# Antibody Fv variants against an EfeO-type cupredoxin-like domain-containing protein

Target (residues cited without a prefix): MSEKNYNYYPSEIKVKANQPVEITLDDKVVGCLRAFTIRDLGVSKYARTPDEKIIFTPNKKGTFTFSCSMGMGYGKIIVE

Starting Fv (heavy chain H: and light chain L:, each numbered sequentially): VH: QVQLQQPGAELVKPGASVKVSCKASGYTFTGVLIYWVKQRPGQGLEWIGRIDTANDRINYNQKFKGKATLTVDKSSSTAYMQLSSLTSEDSAVYYCAINTHDGDDLINYWGQGTSVTVSS VL: DIVMTQSQKFMSTSVGDRVSVTCKASQNGGFTLAWYQQKPGQSPKALIYSTDIRFSGVPDRFTGSGSGTDFTLTISNVQSEDLAEYFCQQNGIFSSTFGAGTKLELK

Co-folded model of the target and the binder:
């Protein structure tokens, strides 16, 4: 995942329920956006470096918001 | 430990400008969010604007566009808010605050506030 | 801009009680919600971000909840030091706003 126009890029991602998801934030992601959250899925991780991985297994289907910890960027994760 | 130092008071004349400083000790303004808040006596909090020091993005409350100007000097870890064309309505306490991260934890610090008094 | 409405300016409580401060947003989504505490003569102190995540060092008797437009700060087992003014804040991609505040008073 990267940053474009001060927001996450891509700002919409699709994943499968009950399968591990791995997200990395590349070196273009700065500031608040490095603090990746998906509140409805219990994900909250500050990825300090591009090598740090955000790993979770979504346990419910639906469309959820991901955001930075301070609300300065956001997107959608679609769990099918 | 982060401390935000603001001047305690500024007495200024109507029509003048004032530049309020906010200096972080022992901390670098890289990858922090700095924001400013106005509070008139006995009143609530008004958000003025913010600077993200990671990408230099600035956002203003529309009410304060043309009134407030936010800048940062990263080399001295000092943020500034300039208020222009001062009137008695600008008399208030002005806070600077930062958000930053320690690991996964969001950390919040506030300065002690600067009392700006506009009097003739 | 998103307007944050705290409909109660004052609330009375007693030590040991459970109290809920409410905040209503004028828009569903597009922001994250935070709560702040301010005691007289002091700077504000952040309590909650992202609706329900406590800042480090905040006692667990403070809990945040809500979704859509309706948000709540709940203080269980109120202590005397919890008597303060409470503000909600929305943080959006372009701007932020505070609610007008709710003062918590001793009965």
């Amino acid at each position: 995942m990267s940053e474009k126009n001060y927001n996450y890029y891509p700002s919409e991602i699709k994943v499968k329920a009950n399968q591990p998801v791995e997200i990395t934030l590349d070196d273009k992601v700065v500031g608040c956006l490095r603090a990746f959250t998906i509140r409805d899925l219990g994900v909250s991780k500050y990825a300090r470096t591009p090598d740090e991985k955000i790993i979770f297994t979504p346990n419910k289907k639906g469309t959820f918001t991901f955001s930075c910890s301070m609300g300065m960027g956001y997107g959608k994760i679609i769990v099918e | 430990q982060v401390q935000l130092q603001q001047p305690g008071a500024e007495l200024v004349k109507p029509g003048a400008s004032v530049k309020v400083s906010c200096k972080a000790s022992g901390y670098t303004f890289t990858g922090v969010l700095i924001y400013w808040v106005k509070q008139r006596p006995g009143q609530g909090l008004e958000w003025i604007g913010r600077i993200d020091t990671a990408n230099d993005r600035i956002n203003y409350n529309q009410k304060f566009k043309g009134k407030a100007t936010l800048t940062v000097d990263k080399s001295s870890s000092t943020a500034y808010m300039q208020l222009s064309s001062l009137t008695s309505e600008d008399s208030a306490v002005y806070y600077c605050a930062i958000n930053t991260h320690d690991g996964d934890d969001l950390i919040n610090y506030w300065g002690q506030g600067t009392s700006v008094t506009v009097s003739s | 801009d998103i307007v944050m409405t705290q409909s109660q300016k004052f609330m009375s409580t007693s030590v040991g009680d459970r109290v809920s401060v409410t905040c209503k947003a004028s828009q569903n989504g597009g922001f994250t919600l935070a709560w702040y505490q301010q005691k007289p003569g002091q700077s504000p102190k952040a309590l909650i971000y992202s609706t329900d995540i406590r800042f480090s060092g905040v006692p667990d008797r403070f809990t945040g909840s809500g979704s859509g437009t309706d948000f709540t700060l709940t203080i269980s087992n109120v202590q005397s030091e919890d008597l303060a003014e409470y503000f909600c804040q929305q943080n959006g991609i372009f701007s932020s706003t505070f609610g007008a505040g709710t003062k918590l008073e001793l009965k």

Nothing was assayed, and all structures and effects on binding are model predictions.

## CDR-L2 and the CDR3 loops

Candidate 1 changed L:Ser50 to Leu in CDR-L2 of the starting Fv, which had no reliable modelled pose. Computed binding was tighter, and this became the reference, the design on which further changes were made. Leucine packed against Thr37 and Ser69, probably offering a nonpolar surface that serine was too small to supply.

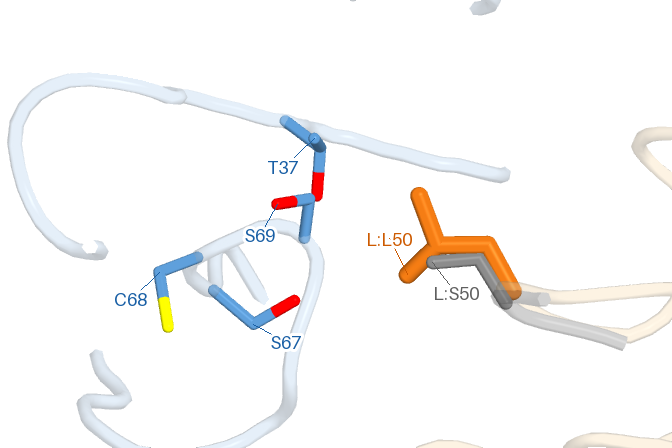
L:Ser50 to Leu near Thr37 and Ser69, with the old side chain gray, the new one orange and target residues blue. Only one of the repeated predictions is pictured each time, with dashes for its possible hydrogen bonds; the discussion ignores those that don't recur across predictions.

Candidate 2 changed L:Asn91 to Trp in CDR-L3, where asparagine had a backbone hydrogen bond to Tyr74. Predicted binding moved in neither direction, and the reference stood. Tryptophan packed on Met70, but the hydrogen bond disappeared, as did the contacts of H:Asp104 with Lys45 and L:Thr32 with Gly71. Gain and losses may have cancelled.

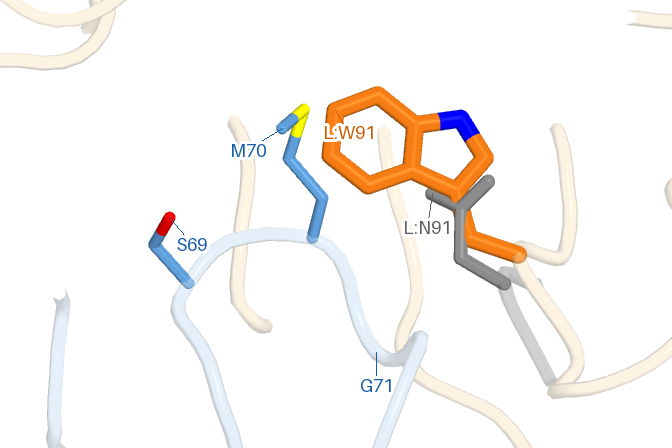
L:Asn91 to Trp beside Ser69, Met70 and Gly71.

Candidate 3 tried H:Leu106 to Tyr, replacing a CDR-H3 residue that lay against Met70. Binding dropped, per the model, and leucine was kept. The complex no longer had a dependable pose, so new contacts could not be read. The larger, hydroxyl-bearing ring may not have fitted beside the methionine.

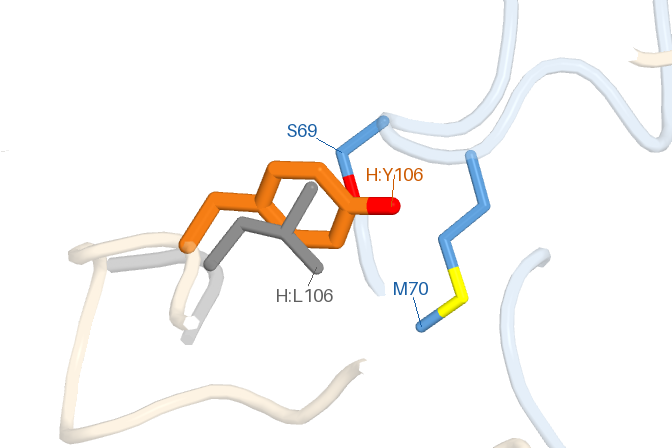
H:Leu106 to Tyr near Ser69 and Met70.

Candidate 4 changed L:Ile93 to Arg in CDR-L3. Isoleucine had packed on Asn7 and Tyr74 and shared a backbone-to-backbone hydrogen bond with Gly71. The calculation gave tighter binding, making this the reference. Arginine preserved those contacts and added a hydrogen bond to the Asn5 backbone, although H:Asn55 left Val30. Its long stem and terminal donors probably allowed it to pack and bond at once.

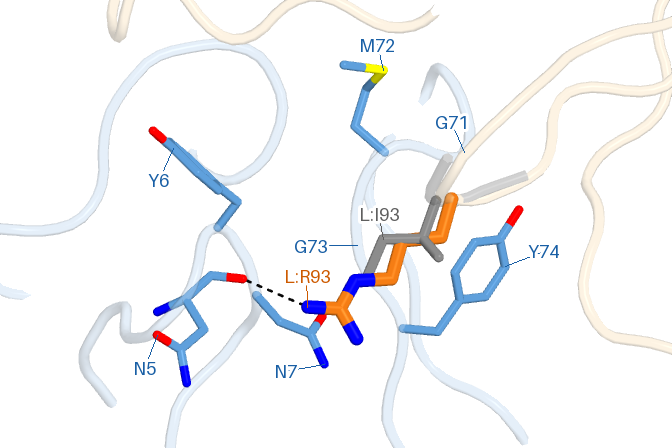
L:Ile93 to Arg among Asn5, Asn7, Gly71 and Tyr74.

## CDR-H2 and the Tyr74 region

Candidate 5 combined H:Asn55 to Ile, L:Gly30 to Leu and L:Arg93 to Ile. The asparagine had rested on Tyr6, the glycine had grazed Tyr74, and the arginine had bonded to Asn5 and Gly71 while packing on Asn7 and Tyr74. The predicted direction was downward, and none was kept.

H:Ile55 touched Tyr6 and Val30, L:Leu30 packed on Tyr74, and L:Ile93 retained only Tyr74. Elsewhere, L:Asp52 met Arg39, but H:Ala54 left Val30, and hydrogen bonds from H:Arg57 to Met72 and L:Gly66 to Arg39 were lost. Undoing the preceding change plausibly contributed.

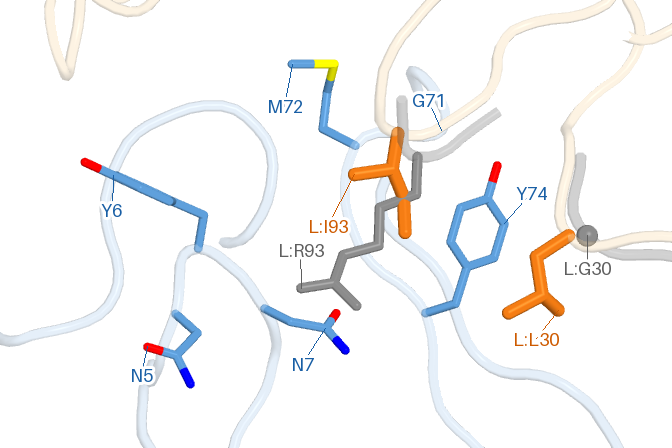
L:Arg93 to Ile and L:Gly30 to Leu, with Asn5, Asn7, Gly71 and Tyr74.

Candidate 6 tried H:Ala54 to Leu at a CDR-H2 contact with Val30. Modelled binding fell, and alanine stayed. Leucine lay against Gly31 instead, while H:Asn55 moved from Tyr6 to Val30. The extra bulk apparently shifted the loop's register on the target.

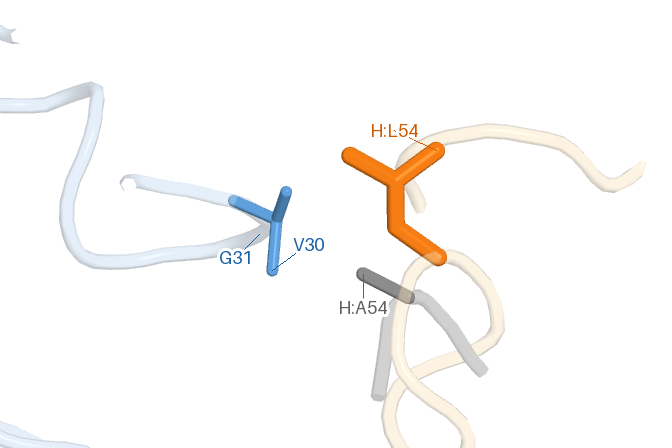
H:Ala54 to Leu beside Val30 and Gly31.

Candidate 7 changed H:Arg50 to Gly, removing a CDR-H2 side chain that packed on Met72. Computed binding was weaker, so arginine was retained. Glycine made no lasting contact, and L:Thr32 lost Gly71. The result suggested that Met72 benefited from cover by a long side chain, although glycine may also have loosened the backbone.

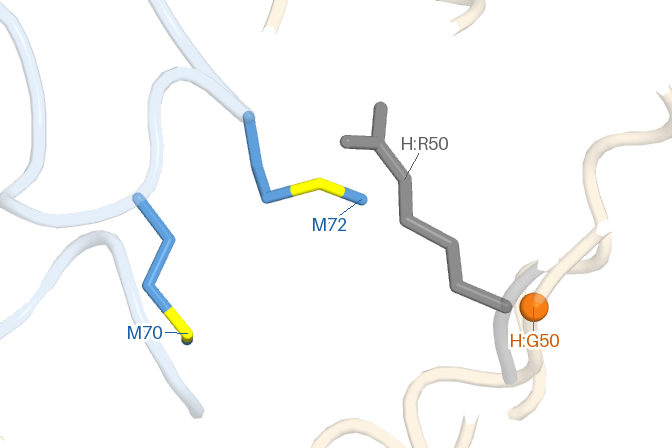
H:Arg50 to Gly near Met70 and Met72.

## Around Met70 and Tyr74

Candidate 8 paired H:Asn99 to Phe in CDR-H3 with L:Gly30 to Asn in CDR-L1. The old residues had packed on Met70 and brushed Tyr74, respectively. Predicted binding moved upward, and both changes entered the reference. H:Phe99 stayed on Met70, now joined by H:Tyr35, while L:Asn30 packed on Tyr74 and H:Asn55 regained Val30. Aromatic rings suit methionine's polarizable sulfur, which offered one explanation, but neither change was tested alone.

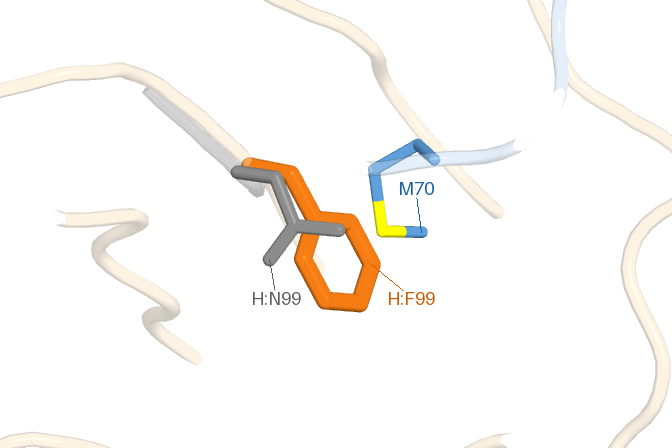
H:Asn99 to Phe beside Met70.

Candidate 9 tried L:Asn30 to Leu, L:Leu50 to Ser and L:Arg93 to Met. These positions had contacted, in turn, Tyr74; Thr37 and Ser69; and Asn5, Asn7, Gly71 and Tyr74. Binding declined in the model, and the set was discarded.

L:Leu30 still packed on Tyr74, and H:Asp104 gained Lys45, but L:Ser50 only skimmed Thr37 and Arg39. L:Met93 reproduced arginine's contacts except for the Asn5 hydrogen bond, which its side chain could not donate. Reversing one earlier gain and part of another was the likely cost.

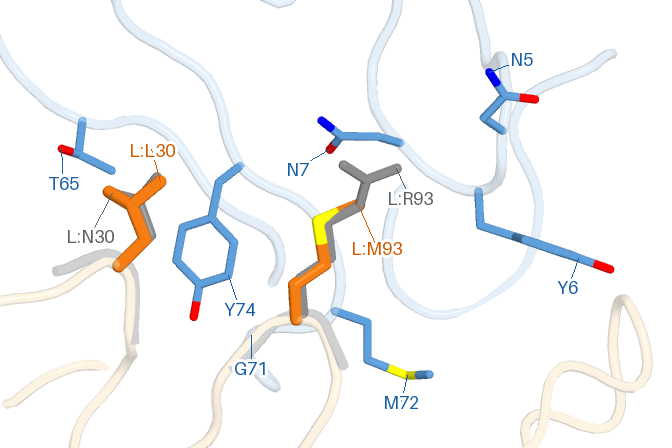
L:Arg93 to Met and L:Asn30 to Leu, with Asn5, Asn7, Gly71 and Tyr74.

## The heavy-chain loops and CDR-L3

Candidate 10 combined H:Gly31 to Asp, H:Asp52 to Leu and H:Gly103 to Glu, one in each heavy-chain CDR. The first position had no stable contact, the second was marginally close to Cys32 and Met72, and the third to Tyr46. Computed binding was tighter, and all three joined the reference.

H:Asp31 hydrogen-bonded to the backbone of target Gly31, and H:Leu52 packed on that same residue. H:Glu103 formed a salt bridge with Arg48, despite the like charge of nearby Glu52. H:Asp104 gained Lys45, while L:Gly66 lost its bond to Arg39. Putting three underused positions to work probably explained the gain, though their shares were unresolved.

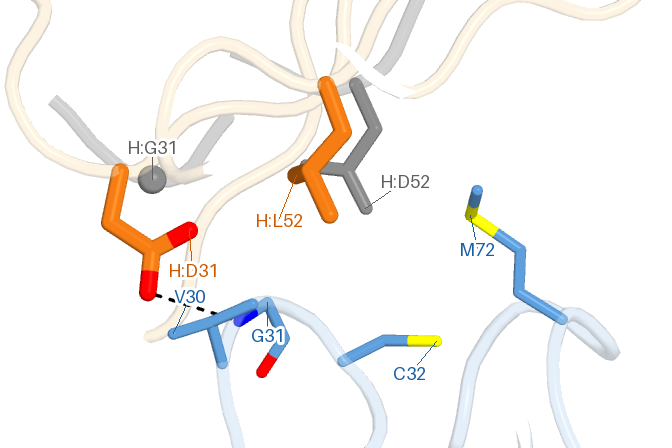
H:Asp52 to Leu and H:Gly31 to Asp near target Val30, Gly31, Cys32 and Met72.

Candidate 11 paired H:Arg57 to Phe with L:Arg93 to His. The CDR-H2 arginine had packed on Tyr6 and Met72 and bonded to both backbones, while the CDR-L3 arginine spanned Asn5, Asn7, Gly71 and Tyr74. Predicted binding turned sharply downward, and both arginines stayed.

H:Phe57 kept the packing without the hydrogen bonds. L:His93 held Gly71 and Tyr74 and bonded to the Met72 backbone, but lost Asn5 and Asn7. H:Leu52 gained Tyr6, whereas H:Asn55 left Tyr6 and Val30 and the Arg48 salt bridge broke. The rings apparently could not replace long, flexible donors, although the two effects were not separated.

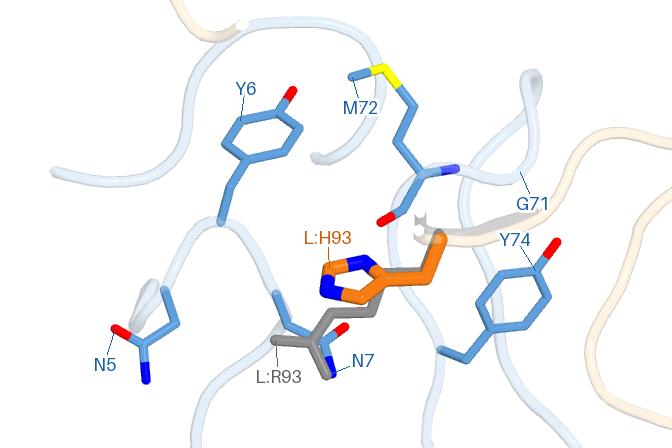
L:Arg93 to His with Asn5, Asn7, Gly71, Met72 and Tyr74.

## The edge of CDR-L1

Candidate 12 tried L:Phe31 to Ser, at a position that had only glancing contact with Tyr74. Binding dropped steeply, per the model, and the change was rejected. Serine lay just within reach of Arg39. In the other chain, H:His101 gained Cys32, but H:Asn55 lost Tyr6 and H:Arg57 lost both its packing and its bond with Met72. Such distant effects suggested a shifted pose.

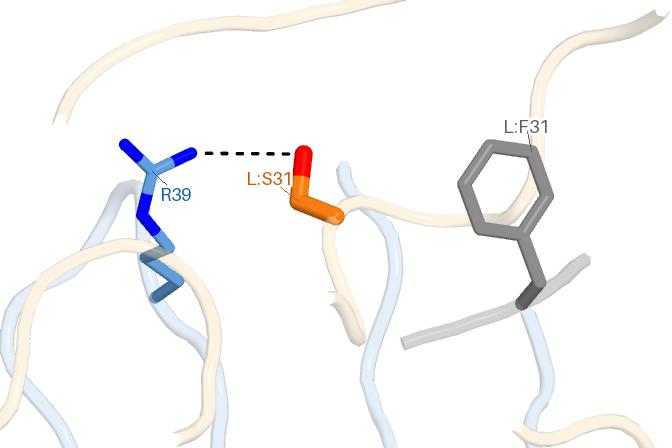
L:Phe31 to Ser near Arg39, with the old binder laid onto the new pose.

Candidate 13 changed the same lightly contacting residue, L:Phe31 to Met. Computed binding was much weaker, and phenylalanine remained. Methionine likewise grazed Tyr74, and H:His101 again met Cys32, but L:Thr32 lost its packing on Gly71 and Tyr74, and the Arg48 salt bridge opened. Direct contacts at this position explained neither result. Since both a small polar and a flexible nonpolar replacement fared badly, the ring may have supported the loop's shape.

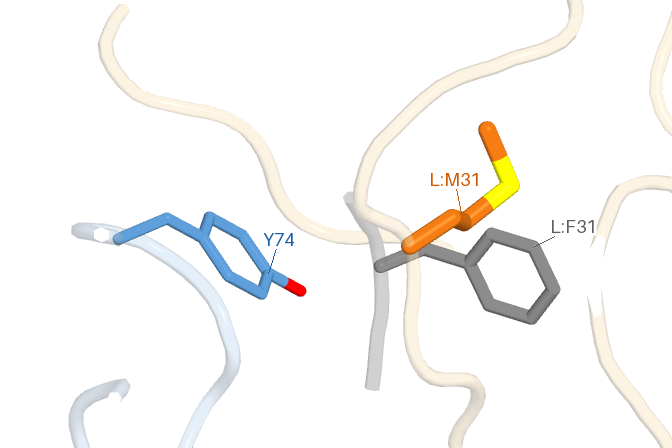
L:Phe31 to Met beside Tyr74.

## Around Gly71 and Met72

Candidate 14 combined H:Leu33 to Ile, L:Ile53 to Leu and L:Gly92 to Pro. The CDR-H1 leucine had packed on Met70 and Met72. The other two had been peripheral, the isoleucine near Ser44 and the glycine near Gly71, Met72 and Tyr74. The predicted direction was strongly downward, and none was adopted. No trustworthy pose remained to show why. Proline could have distorted CDR-L3, or isoleucine's branching could have disturbed the methionine packing.

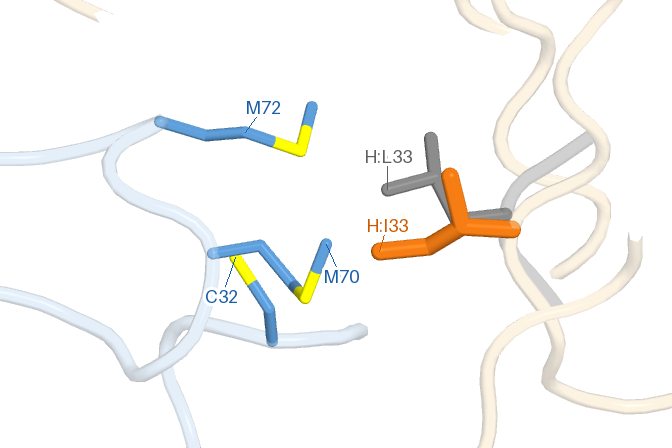
H:Leu33 to Ile near Cys32, Met70 and Met72.

Candidate 15 tried L:Arg93 to Asn alone, again at the position contacting Asn5, Asn7, Gly71 and Tyr74. Modelled binding fell, leaving the reference unchanged. Asparagine kept the Gly71 bond and Tyr74 packing but reached neither Asn5 nor Asn7, and H:Asp104 lost Lys45. Together with isoleucine, methionine and histidine, it suggested that bonding to Asn5 required both length and a donor group.

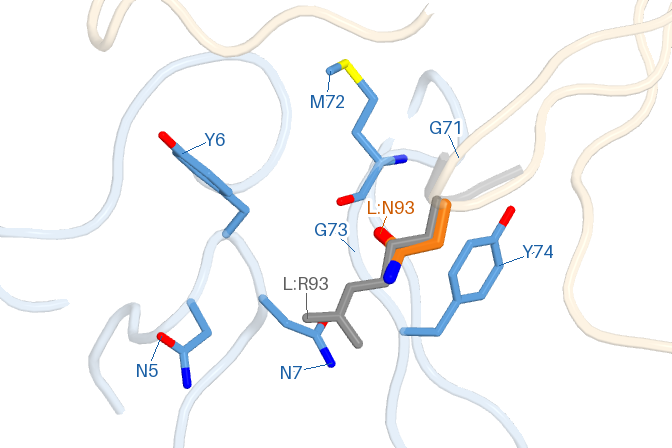
L:Arg93 to Asn among Asn5, Asn7, Gly71 and Tyr74.

## The flanks of CDR-L2, with CDR-H2 and CDR-L1

Candidate 16 changed L:Asp52 to Thr, where aspartate had formed a salt bridge with Arg39 on a target helix. Computed binding was essentially unaltered, and aspartate was left in place. Threonine had no persistent contact. The bridge therefore seemed to contribute little, perhaps because water competed for both charges.

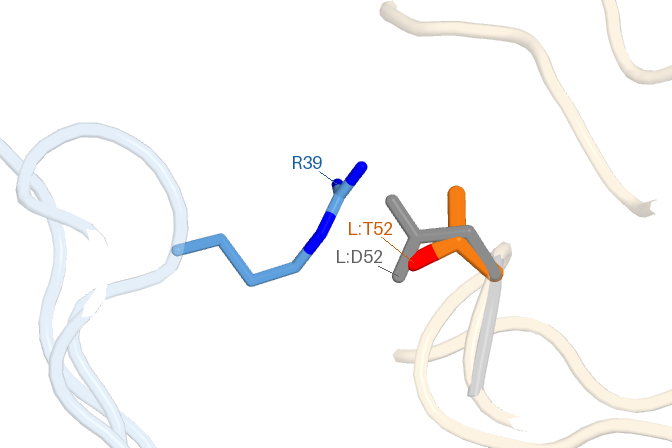
L:Asp52 to Thr near Arg39.

Candidate 17 changed L:Tyr49 to Lys, replacing a framework residue that packed on Ser69. Predicted binding moved far downward, and tyrosine was retained. Lysine found no stable partner. Although L:Phe31 gained a backbone hydrogen bond to Tyr74, L:Leu50 lost Ser69, L:Thr32 lost its Tyr74 packing, and the Arg48 salt bridge was gone. The ring probably braced its neighbors as well as covering Ser69.

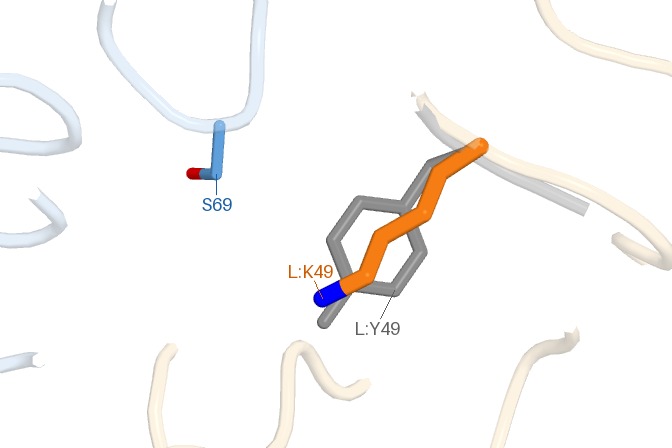
L:Tyr49 to Lys beside Ser69.

Candidate 18 tried H:Arg57 to Lys with L:Asn30 to Arg. The arginine had packed on and bonded to Tyr6 and Met72, and the asparagine had lain against Tyr74. Binding dropped in the model, and neither change was kept. L:Arg30 touched Tyr74 and Gly75, while H:Lys57 retained only Tyr6 packing. As with phenylalanine, both backbone bonds vanished, suggesting that the guanidinium group mattered more than charge alone, though a cost from L:Arg30 was not excluded.

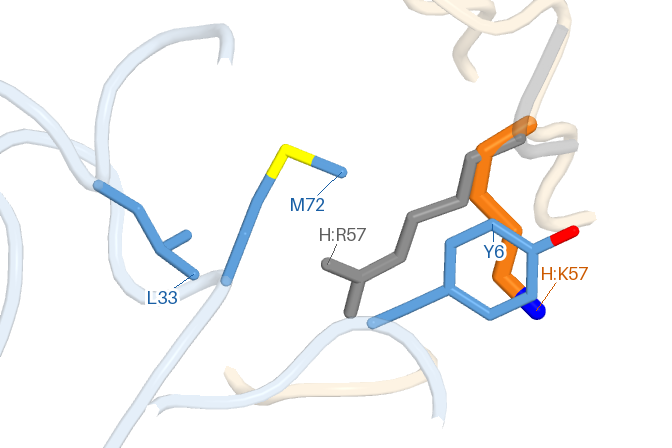
H:Arg57 to Lys near Tyr6 and Met72.

## The resulting interface

Candidate 10 was the best overall, with a confident pose and far better predicted binding than the start. It carried H:Gly31 to Asp, H:Asp52 to Leu, H:Asn99 to Phe, H:Gly103 to Glu, L:Gly30 to Asn, L:Ser50 to Leu and L:Ile93 to Arg.

Its sequence: VH: QVQLQQPGAELVKPGASVKVSCKASGYTFTDVLIYWVKQRPGQGLEWIGRILTANDRINYNQKFKGKATLTVDKSSSTAYMQLSSLTSEDSAVYYCAIFTHDEDDLINYWGQGTSVTVSS VL: DIVMTQSQKFMSTSVGDRVSVTCKASQNGNFTLAWYQQKPGQSPKALIYLTDIRFSGVPDRFTGSGSGTDFTLTISNVQSEDLAEYFCQQNGRFSSTFGAGTKLELK

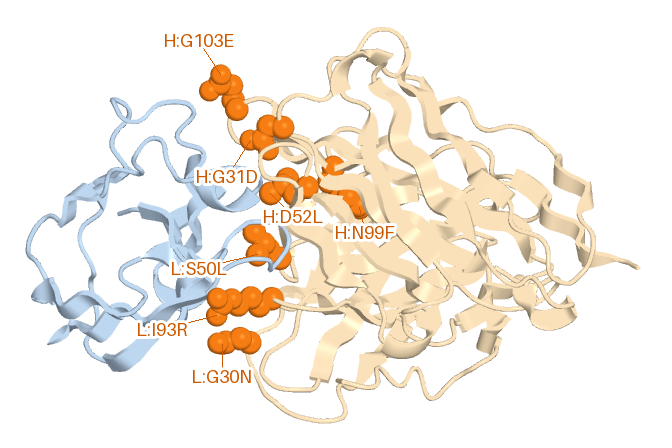
The whole final complex, with the target pale blue, the binder pale orange and side chains differing from the start as orange spheres.

The predictions favored close cover of the target's Ser69–Met72 loop. Aliphatic and aromatic side chains at H:Leu33, H:Tyr35, H:Phe99 and H:Leu106 surrounded Met70, and the long H:Arg50 lay on Met72. Ser69 was met by the L:Tyr49 ring, the nonpolar L:Leu50 and a hydrogen bond from H:His101. Nearby, L:Asn30, L:Thr32 and L:Asn91 engaged Tyr74.

Exposed target backbone favored long donors, with L:Arg93 reaching Asn5 and H:Arg57 reaching Tyr6 and Met72. Acidic H:Asp31 and H:Glu103 and nonpolar H:Leu52 were favored as a group, facing Gly31 and Arg48, whereas the L:Asp52 salt bridge appeared dispensable.

The predictions argued against extra bulk at H:Ala54 or H:Leu106, against stripping the side chain from H:Arg50, and against replacing L:Arg93 or, less certainly, H:Arg57. Above all, they favored keeping the rings of L:Tyr49 and L:Phe31, even though the latter scarcely met the target.